A nanobody against a ribosomal subunit interface protein from Formosa

The surface this nanobody covers is mostly beta sheet, together with a connecting loop and a little of a nearby helix. It belongs to our target, a ribosomal subunit interface protein from Formosa.

Target sequence: MELQFEYVNIPKNNYFEYLAEEHLNPLAKKFPIVIEAKVLFKVENTSVNIDNVCLINLKTKESSIVVEAHETSIEQAIHKTSKSLENELQNTYKNN

Starting nanobody: QGQLVESGGGLVQPGGSLRLSCADAGDTRFITAMAWYRQAPGKERELVARILSAGNTKYADFVKGRFTISRDNAKSTLYLQMNSLKPEDTAMYYCARLDWEQLFGGDEPYWGQGTRVTVSA

Here is the predicted structure of the unmutated complex.
Amino acid sequence: MELQFEYVNIPKNNYFEYLAEEHLNPLAKKFPIVIEAKVLFKVENTSVNIDNVCLINLKTKESSIVVEAHETSIEQAIHKTSKSLENELQNTYKNN
Amino acid sequence: QGQLVESGGGLVQPGGSLRLSCADAGDTRFITAMAWYRQAPGKERELVARILSAGNTKYADFVKGRFTISRDNAKSTLYLQMNSLKPEDTAMYYCARLDWEQLFGGDEPYWGQGTRVTVSA
């Protein structure tokens, strides 16, 4: 599956890209309607917390599924968004 | 591209409520996000709220829980429920479609014509 990565206010990190591929490539195999994904990593500092953000635009033949997660690490945000995408794909296409 | 048509603005007293609507006549299957922006006289247009296609929302800090963005996919309609309105909420309110790049401060979104909200005693 083709993946494009964007970084906002954080340096490029090949490990984050590897993790995203590890979560997303199995979805493309399970759901052939999936064409490509754009992935954004961002860190937001608040007065209370560091907020690690992952946004994913998963493009299918029929629509775009766009999800985000805010977690205590980028790795957790990748996991959460990947799980959200899996749930959306299962609910729409019911591939068990 | 479809037209975006805002409605539901008006004159309201402080503490009052309004519900803005935005009808989107375009193809909504590949929409990345939709948003509400506002512009007061002499000020720059600013984000109020946006909603991603899977339903995730984000609000500007000044909203402080008073406004709720929502979308009815069956009607292709975006809403902004505005409660506890203040005089500083007086502005033109614009519906917008956002592309992926526009989520990161890219080019100007496609705007509706706007609906006016006036909050005064």

Every structure and binding effect here comes from computation, not experiment. Residues are numbered sequentially along each chain, without an antibody numbering scheme.

At the start, the binder's CDR1 loop lies against target residues E62, S63, S64 and V66. CDR2 runs along the target strand from S64 to E68, and CDR3 covers the sheet around K38, L40 and L55. We compare each mutant with the current lead, initially this starting design.

We begin in CDR1 with F30I, which comes out far behind in the prediction. The phenylalanine rests against the target's loop at E62 and S63, whereas the mutant cannot be placed reliably. A branched side chain may be a poor substitute for the flat ring.

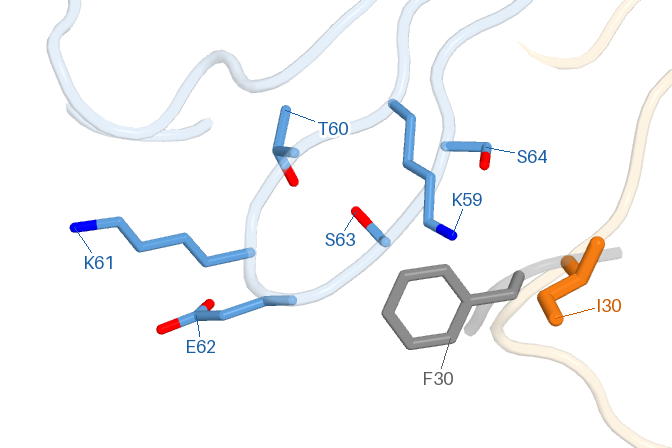
F30I beside target E62 and S63, with the old side chain gray, the new one orange and target residues blue. Each close-up shows one of several predicted models, with close polar atoms joined by dashes; the text counts only contacts that most of the models share.

L52N, in CDR2, is a much poorer predicted binder. Leucine lies on target V66 and E68, and with asparagine no convincing binding arrangement emerges. A polar amide probably makes a poor partner for the greasy valine.

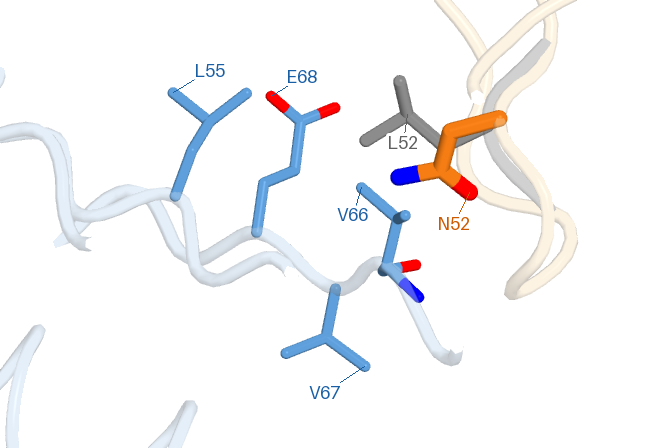
L52N laid onto the earlier design's pose, near target V66, V67 and E68.

Back in CDR1, T32A scores above the starting design. Threonine sits against target V66; alanine only grazes it, and the binder's W100 now reaches that valine. The smaller residue may leave room for the tryptophan. This mutant becomes the current lead.

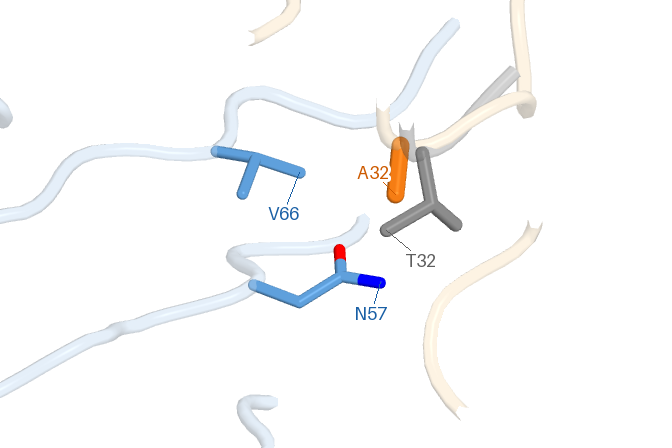
T32A with target N57 and V66.

R29N, also in CDR1, is computed to be strongly unfavorable. In the current lead, the arginine touches target S63, and its backbone hydrogen-bonds to that of S64. Asparagine could make the same bond, but the mutant's placement is too uncertain to show what goes amiss.

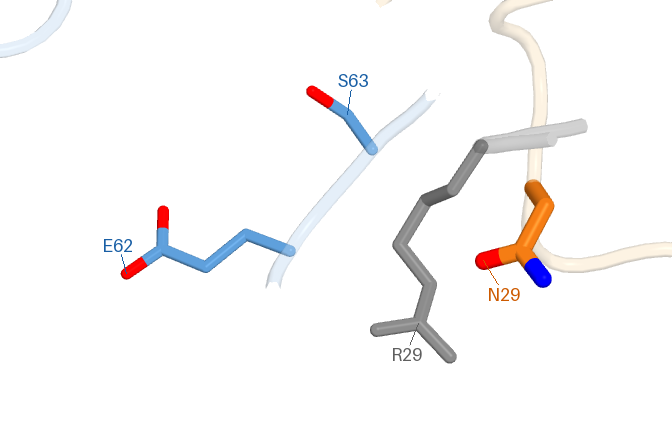
R29N next to target E62 and S63.

In CDR2, L52Q is predicted to diminish binding sharply. Leucine now contacts target V66, V67 and E68, while glutamine yields no dependable pose. This amide is longer than asparagine, so the trouble seems to go beyond reach, perhaps to polarity or shape.

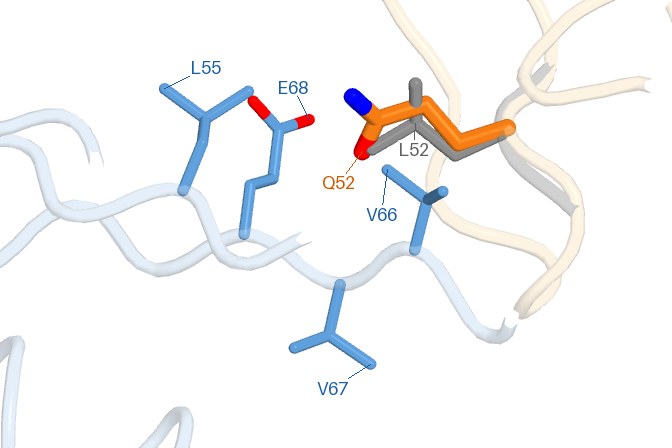
L52Q overlaid on the earlier design's pose, with target V66, V67 and E68.

R29K keeps the positive charge in CDR1 and scores below the current lead. Lysine retains both the contact with target S63 and the backbone bond to S64, so the contacts do not explain the preference for arginine.

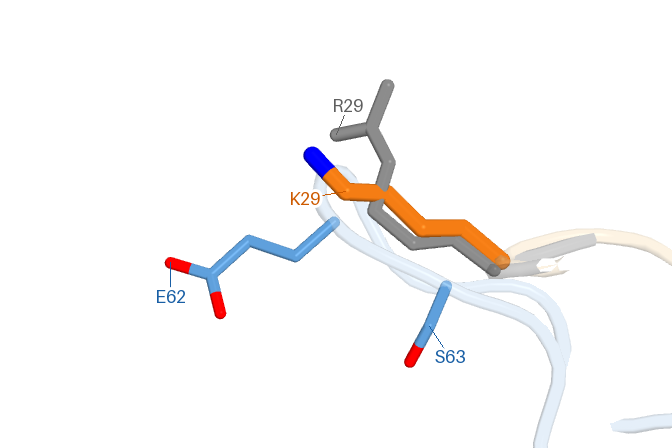
R29K beside target E62 and S63.

A32W, in the same loop, falls far behind in the prediction. Where alanine just brushes target V66, tryptophan leaves the complex without a trustworthy arrangement. Taken with the threonine result, this suggests there is little room here.

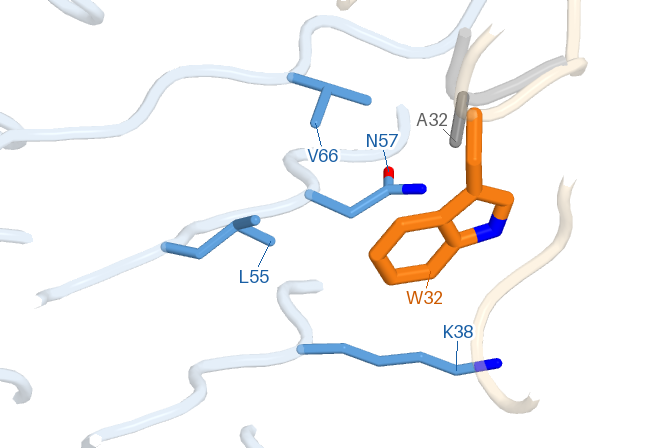
A32W among target K38, L55, N57 and V66.

L52I is computed to be highly unfavorable. Isoleucine still touches target V66, V67 and E68, and binder A54 gains a contact with V67. However, binder S53 loses its hydrogen bond to the target's S64 backbone, and W100 comes off V66. Being hydrophobic is apparently not enough: branching closer to the backbone may disturb the neighbors.

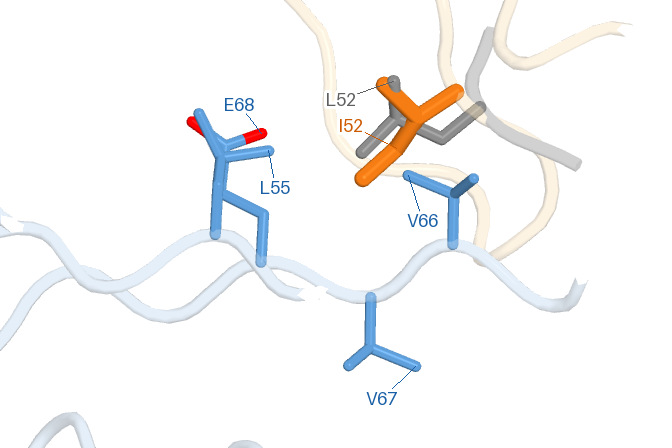
L52I against target V66, V67 and E68.

Turning to CDR3, F104V is predicted to boost binding. Phenylalanine covers target L40 and L55, and valine keeps only L40. The binder's L103 takes over L55, while its W100 gives up target V66 and gains a hydrogen bond to E6. A compact side chain may let the loop settle more comfortably. We carry F104V forward with T32A.

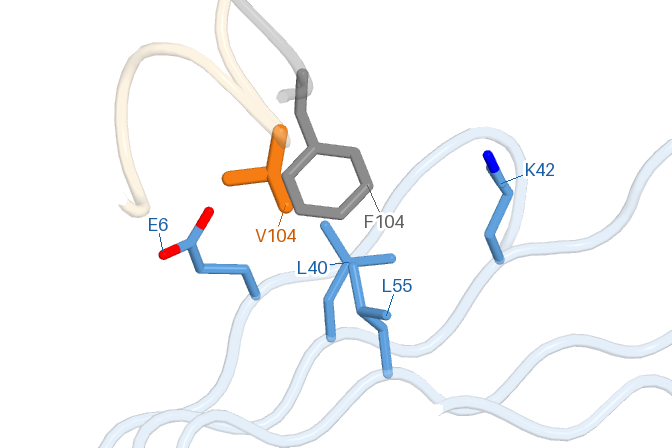
F104V with target E6, L40 and L55.

At the same position, V104W gives a poorer predicted binder. Tryptophan extends from target L40 to E6 and V8, but binder W100 loses its bond to E6. That loss may outweigh both the added packing and the relief of a like-charge approach between binder E101 and target E6.

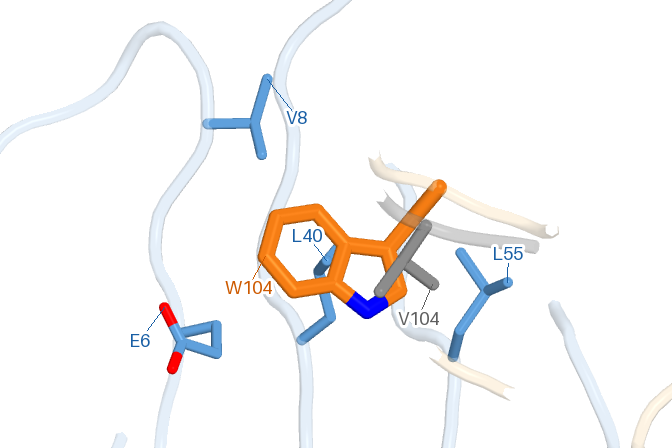
V104W near target E6, V8 and L40.

A54G, in CDR2, comes out ahead in the prediction. The backbone hydrogen bond to target V66 stays, the contact with E88 on the target's helix goes, and binder W100 regains V66. Removing the methyl group may ease the loop's fit against the strand. A54G joins the current lead.

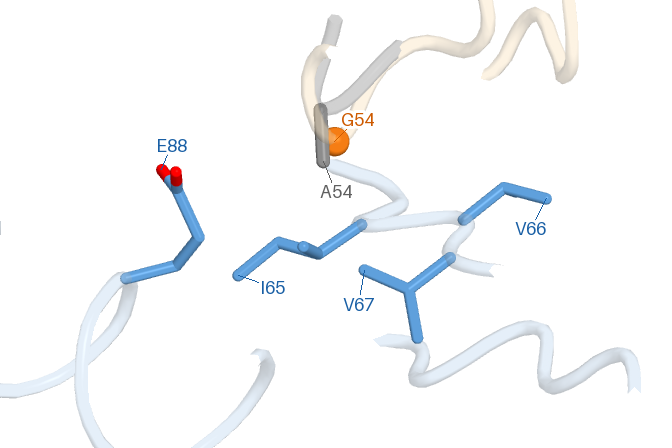
A54G beside target V66 and E88.

In CDR3, W100M scores far below this new lead. Tryptophan spreads over target K38, L40, L55, I56, N57 and V66 and hydrogen-bonds to E6. Methionine keeps just K38, L55 and N57. It has neither the broad ring nor the ring's NH donor, and probably both are missed.

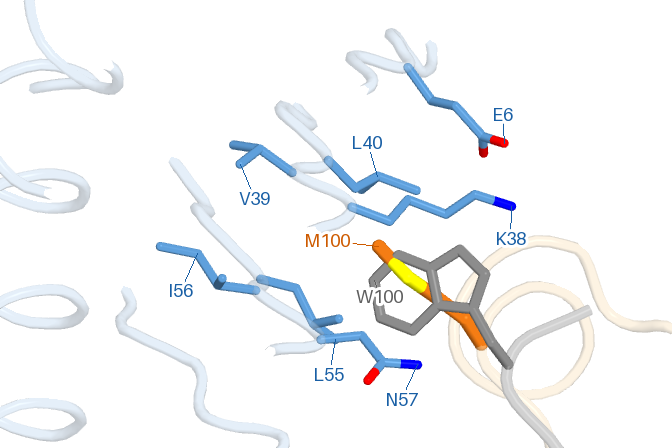
W100M with target E6, K38, L40, L55 and N57.

For S53G, in CDR2, the computed effect is very unfavorable. Serine's hydroxyl bonds to the target backbone at S64 and V66; glycine offers only a backbone bond to V66, and the nanobody shifts. Binder R29 trades its bond to target S64 for one to T92, and A33 meets V66, but F30 leaves target K59 and E62. The hydroxyl seems to keep the binder aligned.

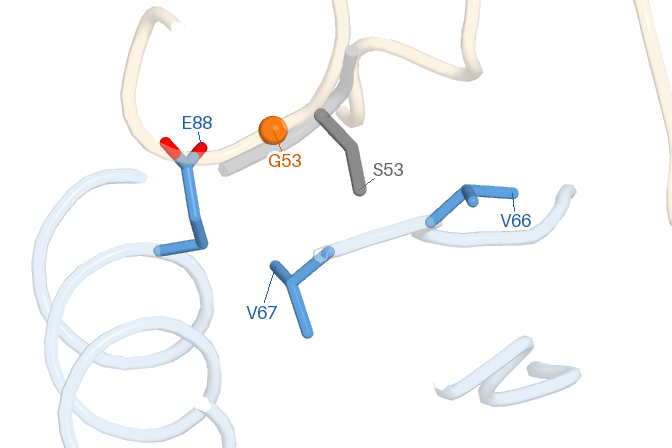
S53G with the old binder laid onto the new pose, near target V66, V67 and E88.

Nearby, G55P is predicted to diminish binding greatly. Glycine skims target V66, and proline lightly meets E88 instead. Binder S53 gains packing against target V66 while W100 loses it. These modest changes hardly explain the result, though proline's rigid backbone may not suit the CDR2 turn.

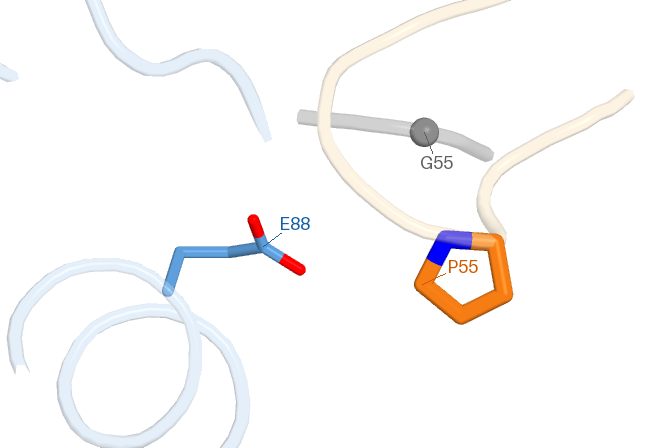
G55P next to target E88.

G54E comes out far behind in the prediction. Glutamate leans on target V67, but the backbone bond to V66 is lost and the pose moves. Binder L52 parts from target V67 and E68, and N56 no longer packs against E68. Since glycine also does better than alanine, crowding is a plausible cause, perhaps compounded by charge.

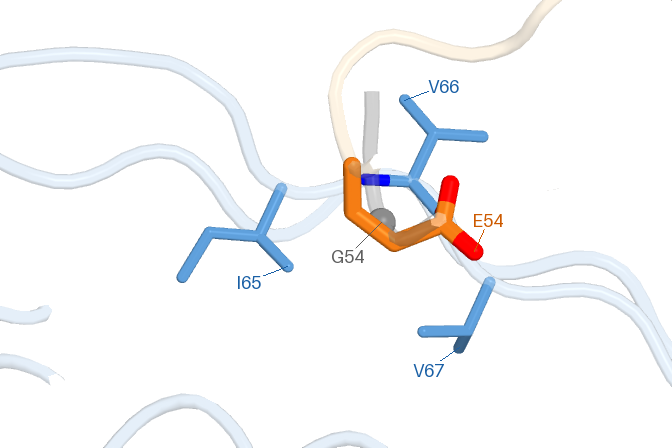
G54E alongside target I65, V66 and V67.

Returning to CDR1, F30Y scores about level with the current lead. Both rings lie against target K59, E62 and S63, and tyrosine adds a hydrogen bond to the K61 backbone. That bond may merely replace one to water. We keep phenylalanine.

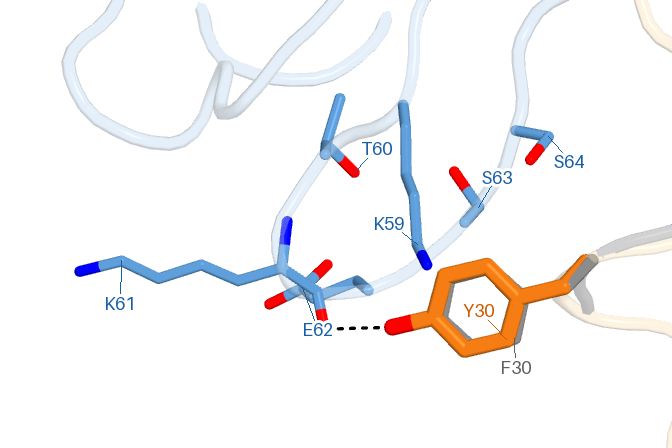
F30Y with target K59, K61, E62 and S63.

R29N, now in a lead that also carries F104V and A54G, is again a poorer predicted binder, though by a smaller margin. This time asparagine is seen to keep the contact with target S63 and the backbone bond to S64. As with lysine, the contacts leave the difference unexplained.

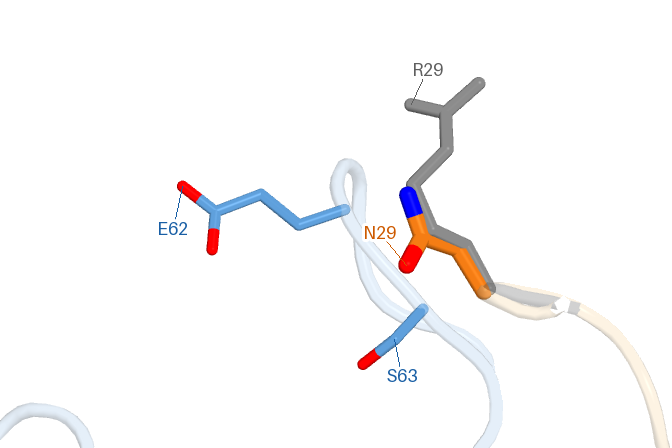
R29N near target E62 and S63.

The best design of the series is therefore T32A+A54G+F104V. It comes out far ahead of the start in the prediction, and its interface is modelled with confidence.

Final nanobody: QGQLVESGGGLVQPGGSLRLSCADAGDTRFIAAMAWYRQAPGKERELVARILSGGNTKYADFVKGRFTISRDNAKSTLYLQMNSLKPEDTAMYYCARLDWEQLVGGDEPYWGQGTRVTVSA

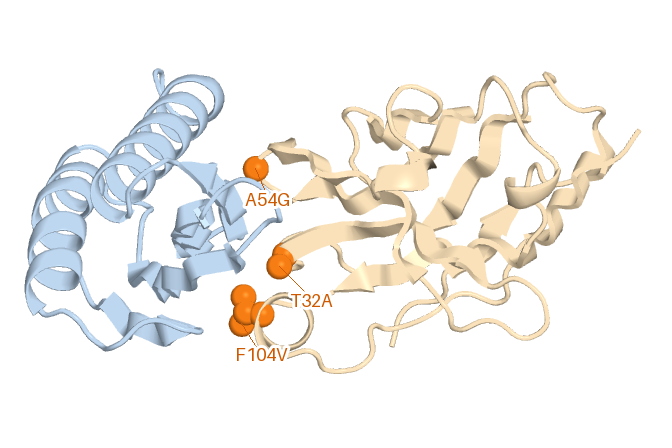
The whole final complex, with the target pale blue, the binder pale orange and the side chains that differ from the start as orange spheres.

So what does this target want from a binder? Along its strand from S64 to E68, the predictions favor a closely fitted CDR2, with leucine at 52 for packing, a serine hydroxyl at 53 for bonds to the target backbone, and glycines at 54 and 55. On the sheet, they favor the binder's broad W100, with a compact valine at 104 against target L40. At the target's loop, they favor an aromatic ring at binder position 30 and arginine at 29, with a small alanine nearby at 32. Salt bridges from binder R50 to target E68 and from binder E101 to target K38 are also present, although no mutant tests them.

The predictions argue against amides or beta branching at binder position 52, bulk at 32, 54 or 104, proline at 55, and giving up the hydroxyl at 53 or the rings at 30 and 100. The pattern they favor is a few well-shaped anchoring side chains, with neighbors small enough to let them settle.